The target is a bacterial STAS domain-containing protein.

Target sequence: MWESAMIEVHDKGDGVYIIKIVMKEVHTLDVPELKEKLQETIIDKGIKKMVVDLTDVKMITSSGIGIFLNINQSLKSQLRLAAANEEVKKVLDLTKVTSVIKLFKSVDEALTSF

Starting minibinder sequence: NNVTIREAEIIVEMLFFYREAGLEDEDIRDAFNELMEIVKEALGDLDDFEEIADLIEDGMEYMEKAVRIVRKHQ

This is the structural model for those sequences.
């Protein structure tokens, strides 16, 4: 397991990873560093399929959600979101991101969707 | 249903990120078009969306520059 101030990295084998965002809030000023960290991690680990665990995330801006669109494309739609609370789920639904990237109630459900 | 002004602001910002993701992708384009219709119903036509998108893009670039400057002090 690899940790930073922003993410935890969990290798599940065969290029499948769980990336837990450990930030309680993802604000626009956080986006450049978070995006860079996620992109570097995908390359360094050779990630093919990713589950983003949102358990700790209480709030995320549109710019933060925009990172997920970028990553989903780079992974050829092999990105899943998991464990969003009701407030975060409402923003994901409002922005129609859930019609582009699948959202699951749990990380385990997201893993089995591959 | 009526969106709040705050919700409309979130949607307008998200329109920029869909455009950045690439409207040649059908799922991205469909989401973009759906959100544009919601904004049009709430705020009227966004004839100035390109200006708004340019401002958002410039703002993101300036934020990146500011973060890099702060990091030089680490």
């Amino acid at each position: 397991m690899w940790e930073s101030a922003m993410i935890e990295v969990h290798d599940k084998g065969d290029g499948v990873y769980i990336i837990k965002i450990v930030m309680k809030e993802v604000h626009t000023l956080d986006v450049p560093e978070l995006k860079e960290k996620l992109q570097e991690t995908i390359i360094d680990k050779g990630i093919k399929k990713m589950v983003v665990d949102l358990t700790d995330v209480k709030m995320i801006t549109s710019s933060g959600i925009g990172i997920f669109l970028n990553i989903n494309q780079s992974l050829k739609s092999q990105l899943r979101l998991a464990a969003a609370n009701e407030e975060v789920k409402k923003v994901l639904d409002l922005t129609k991101v859930t019609s582009v990237i699948k959202l699951f109630k749990s990380v385990d459900e997201a893993l089995t969707s591959f | 249903n009526n969106v709040t002004i705050r919700e409309a602001e979130i949607i307008v910002e998200m329109l920029f990120f869909y455009r950045e993701a690439g409207l040649e992708d059908e799922d991205i384009r469909d989401a973009f078009n759906e959100l544009m219709e919601i904004v049009k119903e709430a705020l009227g036509d966004l004839d100035d969306f390109e200006e708004i998108a340019d401002l958002i893009e410039d703002g993101m670039e300036y934020m990146e520059k500011a973060v890099r400057i702060v990091r030089k002090h680490q």

All structures and outcomes here were computed rather than measured, so real binding may differ.

## Variant 1: L35N and I56V

The starting design was the first reference, meaning the best design so far. In it, binder L35 on helix 2 rested against target T95 and K96, while I56 on helix 3 had no consistent target contact. Engineered into the reference, L35N and I56V loosened predicted binding.

N35 still touched T95 and hydrogen-bonded to its backbone, but let go of K96. A polar amide may have been a poor substitute for leucine's hydrophobic surface, though I56V could also have mattered.

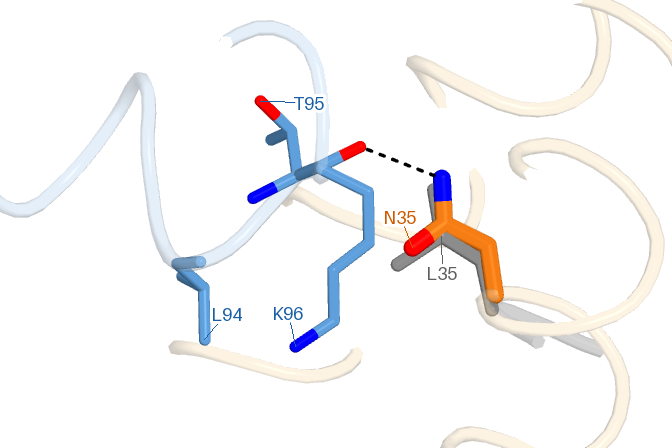
L35N beside target L94, T95 and K96, with the old side chain gray, the new one orange and target residues blue. Here and below, any dashes link polar atoms that lie close in one sampled model; a bond that most other predictions lack is treated as absent in the text.

## Variant 2: A21L and A31L

Binder A21 on helix 1 touched target L69 and made a backbone hydrogen bond to Q73; binder A31 only grazed target K96, S99 and V100. With both changed to leucine, the complex was predicted to be less stable.

L21 added packing against Q73 and L31 reached K96 and S99, but binder E34, M63 and E64 lost packing contacts. The extra bulk may have shifted how the binder sat.

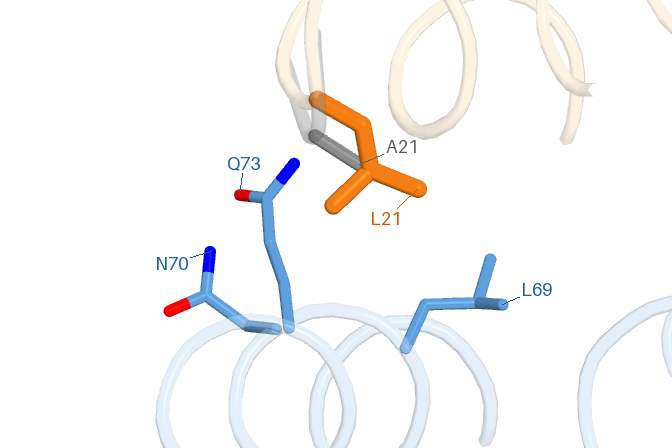
A21L with target L69, N70 and Q73.

## Variant 3: A8L and D27A

Consider A8L, at a helix 1 position off the interface, and D27A, where the helix 2 aspartate lay against target V100. Predicted affinity rose greatly, and this became the reference.

A27 kept the V100 contact, while L8 stayed off the target. Removing a charge beside a hydrophobic valine plausibly helped, as might alanine's preference for helices, but neither edit was tested alone. The packing lost in variant 2 disappeared here too, so its loss alone probably did not explain that result.

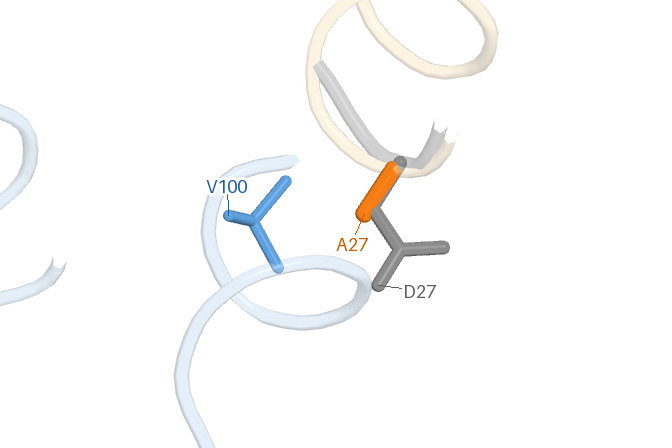
D27A with target V100.

## Variant 4: D25Y and A31V

Binder D25, in a loop, only brushed target Q73, as binder A31 did K96, S99 and V100. Built into the reference, D25Y and A31V greatly weakened modelled binding.

Y25 settled against Q73 and V31 against K96 and V100, but binder A21 lost its backbone hydrogen bond to Q73. The tyrosine may have drawn that glutamine away from a more useful partner.

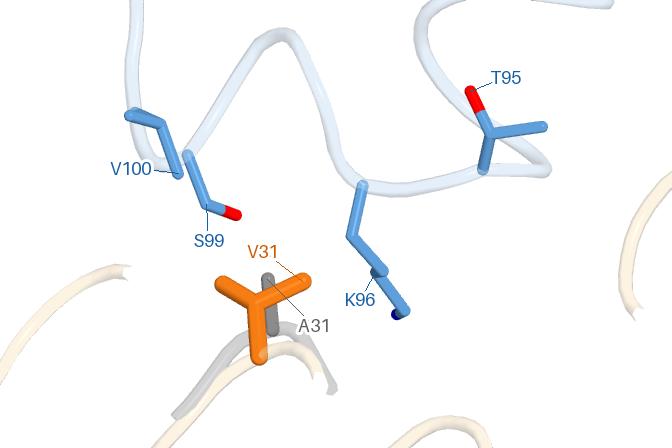
A31V with target T95, K96, S99 and V100.

## Variant 5: F17L and E34V

Binder F17 on helix 1 covered target S62, S63 and G66, and binder E34 formed a salt bridge with target K96. Once the binder acquired F17L and E34V, the computed complex was far less stable.

L17 reached only S62, and V34 touched K96 without being able to pair with its charge. Binder M14 and A21 also lost some packing. Both the thinner coverage and the missing salt bridge could have contributed.

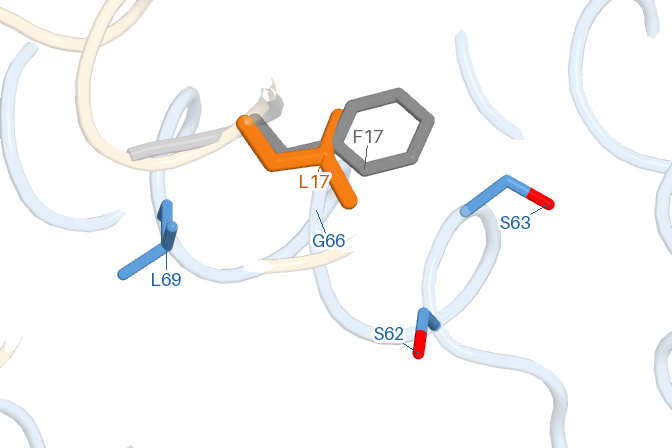
F17L with target S62, S63, G66 and L69.

## Variant 6: E7W and E13N

Take E7W and E13N, both on helix 1, where binder E7 leaned on target L94 and E13 scarcely reached target S62. Expected affinity fell sharply.

The binder could not be placed reliably on the target, so there were no new contacts to explain the drop or separate the edits.

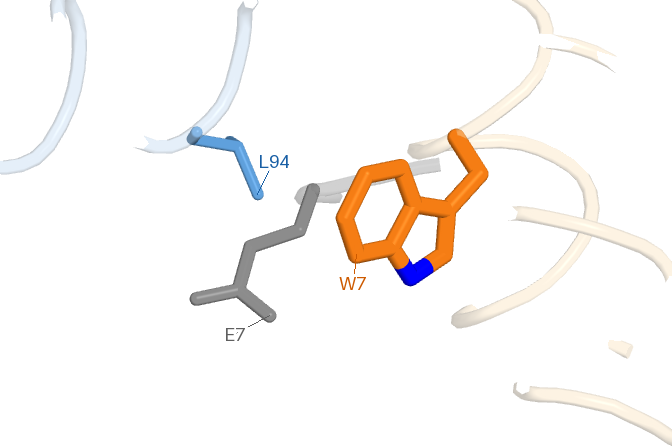
E7W near target L94, with the variant overlaid on the reference's pose.

## Variant 7: F17H and A21Y

Binder F17 lay over target S62, S63 and G66, with A21 a helical turn away against target L69 and Q73. Introducing F17H and A21Y loosened predicted binding considerably.

H17 retained phenylalanine's partners, and Y21 added packing against target N70 and Q73 while keeping the backbone hydrogen bond. These contacts did not explain the loss.

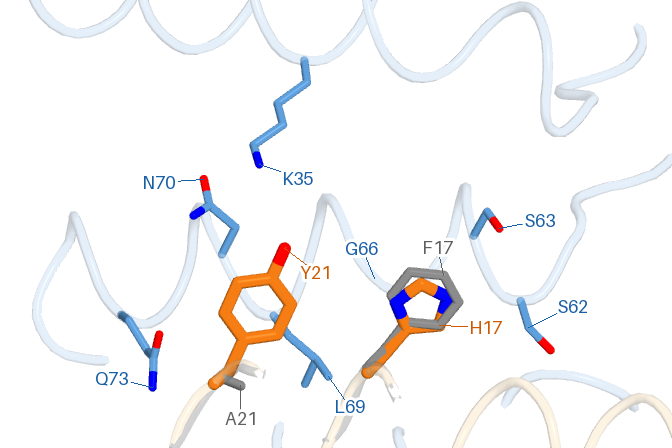
F17H and A21Y with target residues including S62, S63, G66, L69, N70 and Q73.

## Variant 8: F17N and A31E

F17N replaced the binder's ring over target S62, S63 and G66, while A31E lengthened a side chain that hardly reached target K96, S99 and V100. With these edits, the modelled complex was about as stable as before, and the reference was kept.

N17 touched only G66, whereas E31 lay against K96, S99 and V100. Either the aromatic ring was dispensable or a gain at position 31 offset its removal.

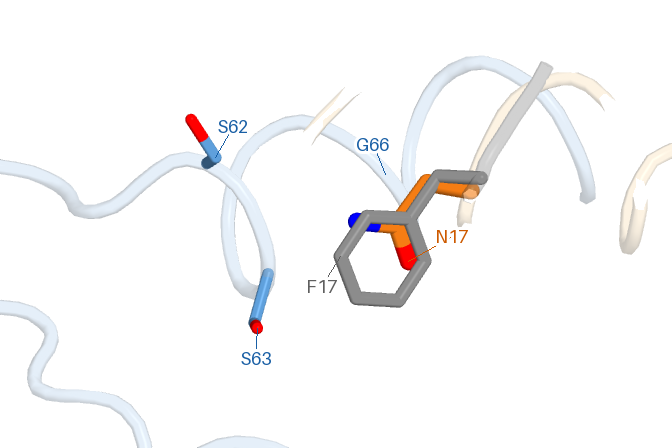
F17N with target S62, S63 and G66.

## Variant 9: I10L and L35V

Consider I10L and L35V. Binder I10 touched target L94 and made a backbone hydrogen bond to S62, while binder L35 met target T95 and K96. Predicted affinity was much lower than the reference's.

L10 kept the hydrogen bond but traded L94 for target V91 and T95; the shorter V35 kept leucine's partners. Both edits preserved hydrophobicity, which suggests that shape mattered at one or both positions.

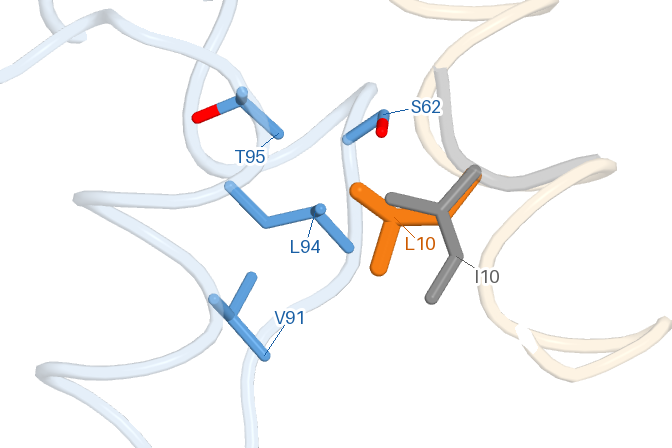
I10L with target S62, V91, L94 and T95.

## Variant 10: I11Y and I28R

Binder I11 sat against target L94, and binder I28 lightly touched target L69 and V100. Engineered into the reference, I11Y and I28R greatly weakened computed binding.

Y11 stayed on L94 and R28 reached target Q73. Binder E13 gained contacts, but E7 left L94, I10 lost its bond to target S62, and M14 left target I65. The larger residues may have nudged helix 1 out of position.

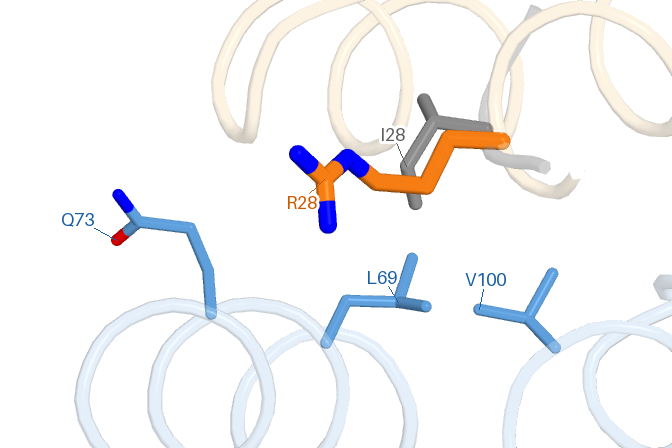
I28R with target L69, Q73 and V100.

## Variant 11: A21M and L35H

Binder A21 contacted target L69 and Q73, and binder L35 rested on target T95 and K96. With A21M and L35H in place, the complex was expected to be far less stable.

No dependable binding arrangement emerged. Added bulk at 21 and polarity at 35 were both plausible causes, echoing variants 2 and 1.

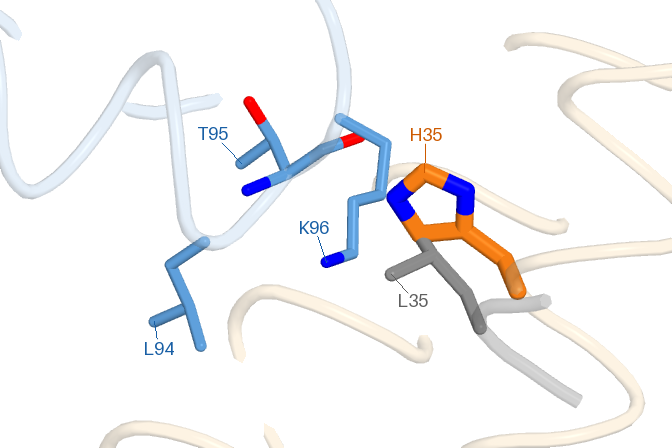
L35H with target L94, T95 and K96.

## Variant 12: M14H and A21W

Take M14H and A21W. Binder M14 nestled among target S62, I65, L69 and T95, while binder A21 met L69 and Q73. Modelled affinity dropped steeply.

H14 hydrogen-bonded to S62 and stayed in the same patch, but binder I10 lost its own bond to S62. W21 touched only target N70. Histidine probably suited this partly hydrophobic patch less well than flexible methionine, and tryptophan may have been too large for alanine's place.

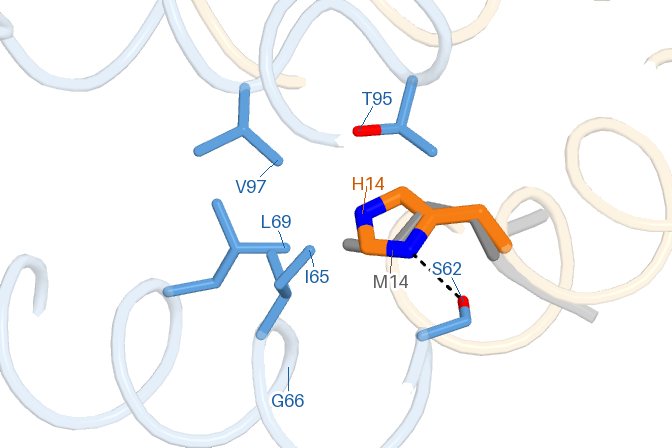
M14H with target S62, I65, G66, L69, T95 and V97.

## Variant 13: F17M and L35Y

Binder F17 spanned target S62, S63 and G66, and binder L35 adjoined target T95 and K96. Adding F17M and L35Y to the reference loosened predicted binding severely.

The binder's placement was too uncertain to read contacts from. Tyrosine may have crowded the space leucine filled, although its effect could not be separated from that of F17M.

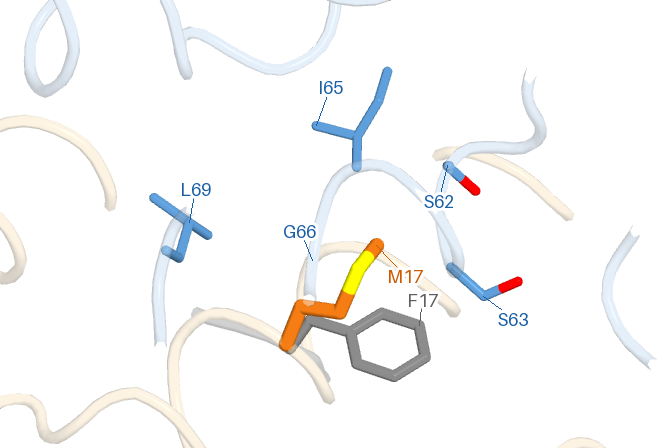
F17M with target S62, S63, I65, G66 and L69.

## Variant 14: F17Y and A21L

F17Y added a hydroxyl to the binder's ring over target S62, S63 and G66, and A21L enlarged the residue facing target L69 and Q73. With both edits, the computed complex was much less stable.

Y17 held only S63, while L21 spread across L69, N70 and Q73. Binder E13 hydrogen-bonded to S62 in place of I10, and binder M14 lost L69, suggesting that helix 1 had shifted.

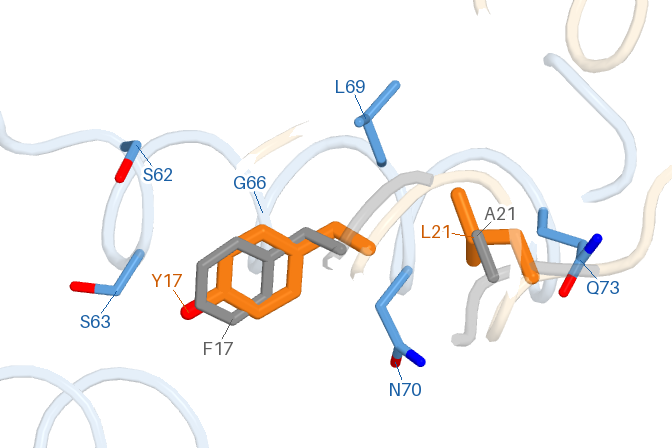
A21L and F17Y with target S62, S63, G66, L69, N70 and Q73.

## Variant 15: F17E and I38T

Consider F17E, again over target S62, S63 and G66, with I38T on helix 2, where isoleucine just brushed target K96. Predicted affinity rose, and this became the reference, carrying A8L and D27A along.

E17 kept all of phenylalanine's partners, and T38 had no lasting target contact. Glutamate may have suited this polar serine and glycine surface while being long enough to cover it. No new hydrogen bond appeared, however, and I38T may have contributed.

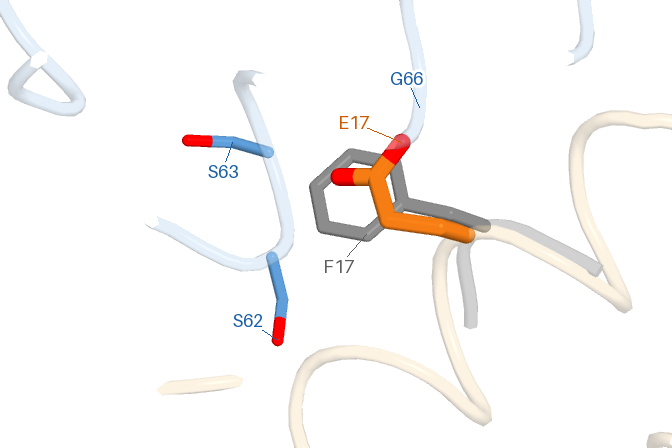
F17E with target S62, S63 and G66.

## Variant 16: Y18R and A27K

Binder Y18 on helix 1 lay against target L69 and hydrogen-bonded to the backbone of T95, K96 and V97; binder A27 touched target V100. Built into the new reference, Y18R and A27K greatly weakened expected binding.

The complex had no trustworthy geometry. Arginine probably could not reproduce tyrosine's combination of ring packing and a precisely held hydroxyl, and added positive charge near target K96 may also have hurt.

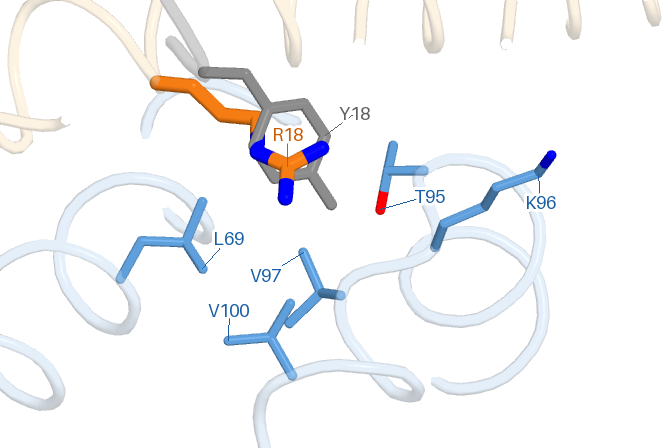
Y18R with target L69, T95, K96, V97 and V100.

## Variant 17: I10M and E17T

Binder I10 contacted target L94 and S62, while binder E17 covered target S62, S63 and G66. Once the binder acquired I10M and E17T, the predicted complex was far less stable.

Like leucine before it, M10 kept the backbone bond to S62 but moved from L94 to target V91 and T95. T17 only skimmed the target, so the short, branched threonine may have lacked the necessary reach.

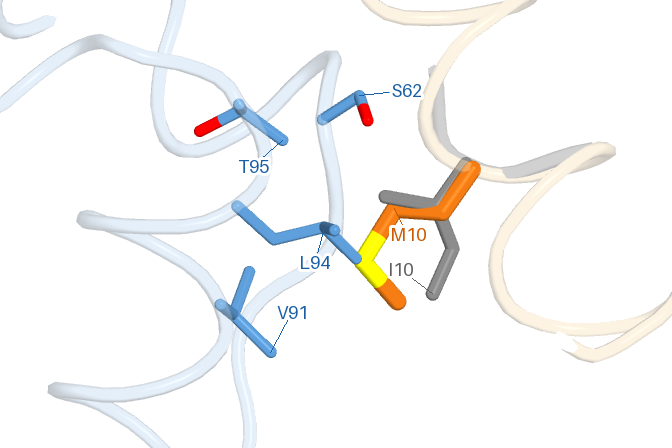
I10M with target S62, V91, L94 and T95.

## Variant 18: E34D and L35P

Take E34D and L35P, at the helix 2 neighbors that supplied the salt bridge to target K96 and packing against T95 and K96. Computed affinity was greatly lowered.

No reliable placement was found. Proline lacks the backbone NH that a helix uses for hydrogen bonding and likely distorted helix 2, while the shorter aspartate may have struggled to reach K96.

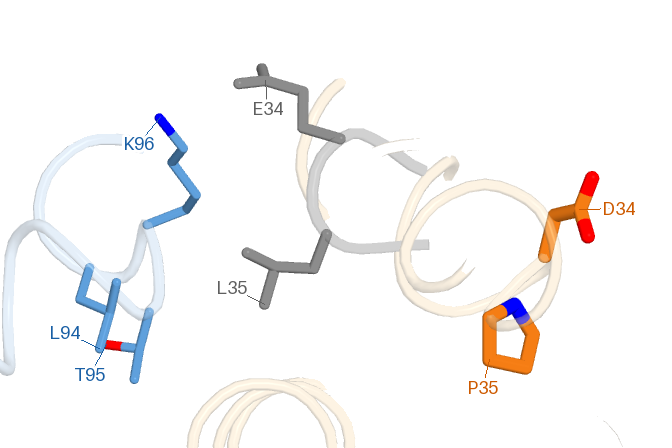
L35P and E34D near target L94, T95 and K96, with the variant overlaid on the reference's pose.

## Variant 19: M14H and A21Y

Binder M14 sat among target S62, I65, L69 and T95, and binder A21 against L69 and Q73. Engineered into the reference, M14H and A21Y greatly loosened modelled binding.

H14 hydrogen-bonded to S62 but lost L69, and binder I10 again lost its S62 bond. Y21 reached target N70 and bonded to the backbone of G66, giving up Q73. As in variant 12, new hydrogen bonds apparently did not make up for disturbing the original fit.

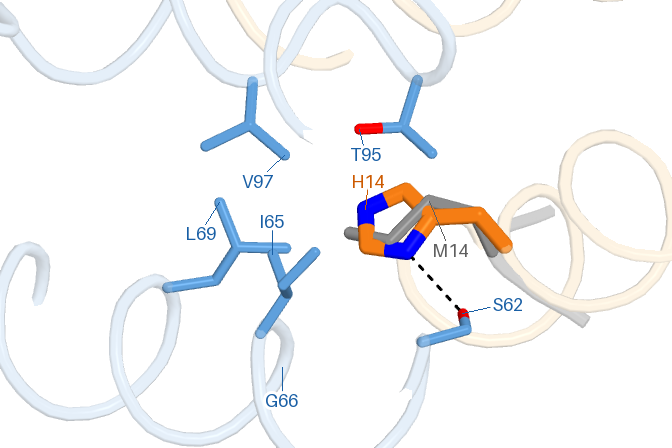
M14H with target S62, I65, G66, L69, T95 and V97.

## The final design and what the target favors

The best design was variant 15, carrying A8L, F17E, D27A and I38T. It was predicted to bind far better than the start, with a confidently modelled interface.

Final sequence: NNVTIRELEIIVEMLFEYREAGLEDEAIRDAFNELMETVKEALGDLDDFEEIADLIEDGMEYMEKAVRIVRKHQ

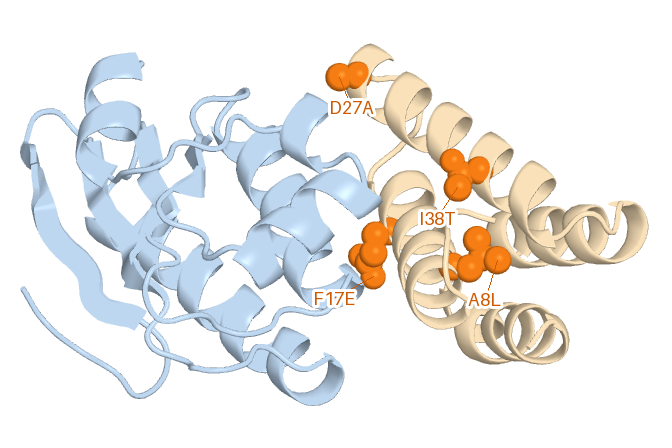
The final complex, with the target pale blue, the binder pale orange and side chains that differ from the start as orange spheres.

The predictions favored an interface carried mainly by binder helix 1. That meant E7 and the isoleucines at 10 and 11 against target L94, flexible, hydrophobic M14 among target S62, I65, L69 and T95, and Y18 bonded to the target backbone from T95 to V97. Binder position 17 did not need a ring, and the best design covered target S62, S63 and G66 with glutamate. Position 21 did best as alanine, beside target L69 and Q73. On helix 2, the predictions favored small, uncharged A27 against target V100, E34 paired with target K96, and L35 against T95 and K96.

They argued against enlarging binder A21, replacing I10, M14, Y18 or L35, or giving up the E34 salt bridge, even in exchange for extra contacts. Because every variant carried two edits, these preferences for individual positions remain inferences.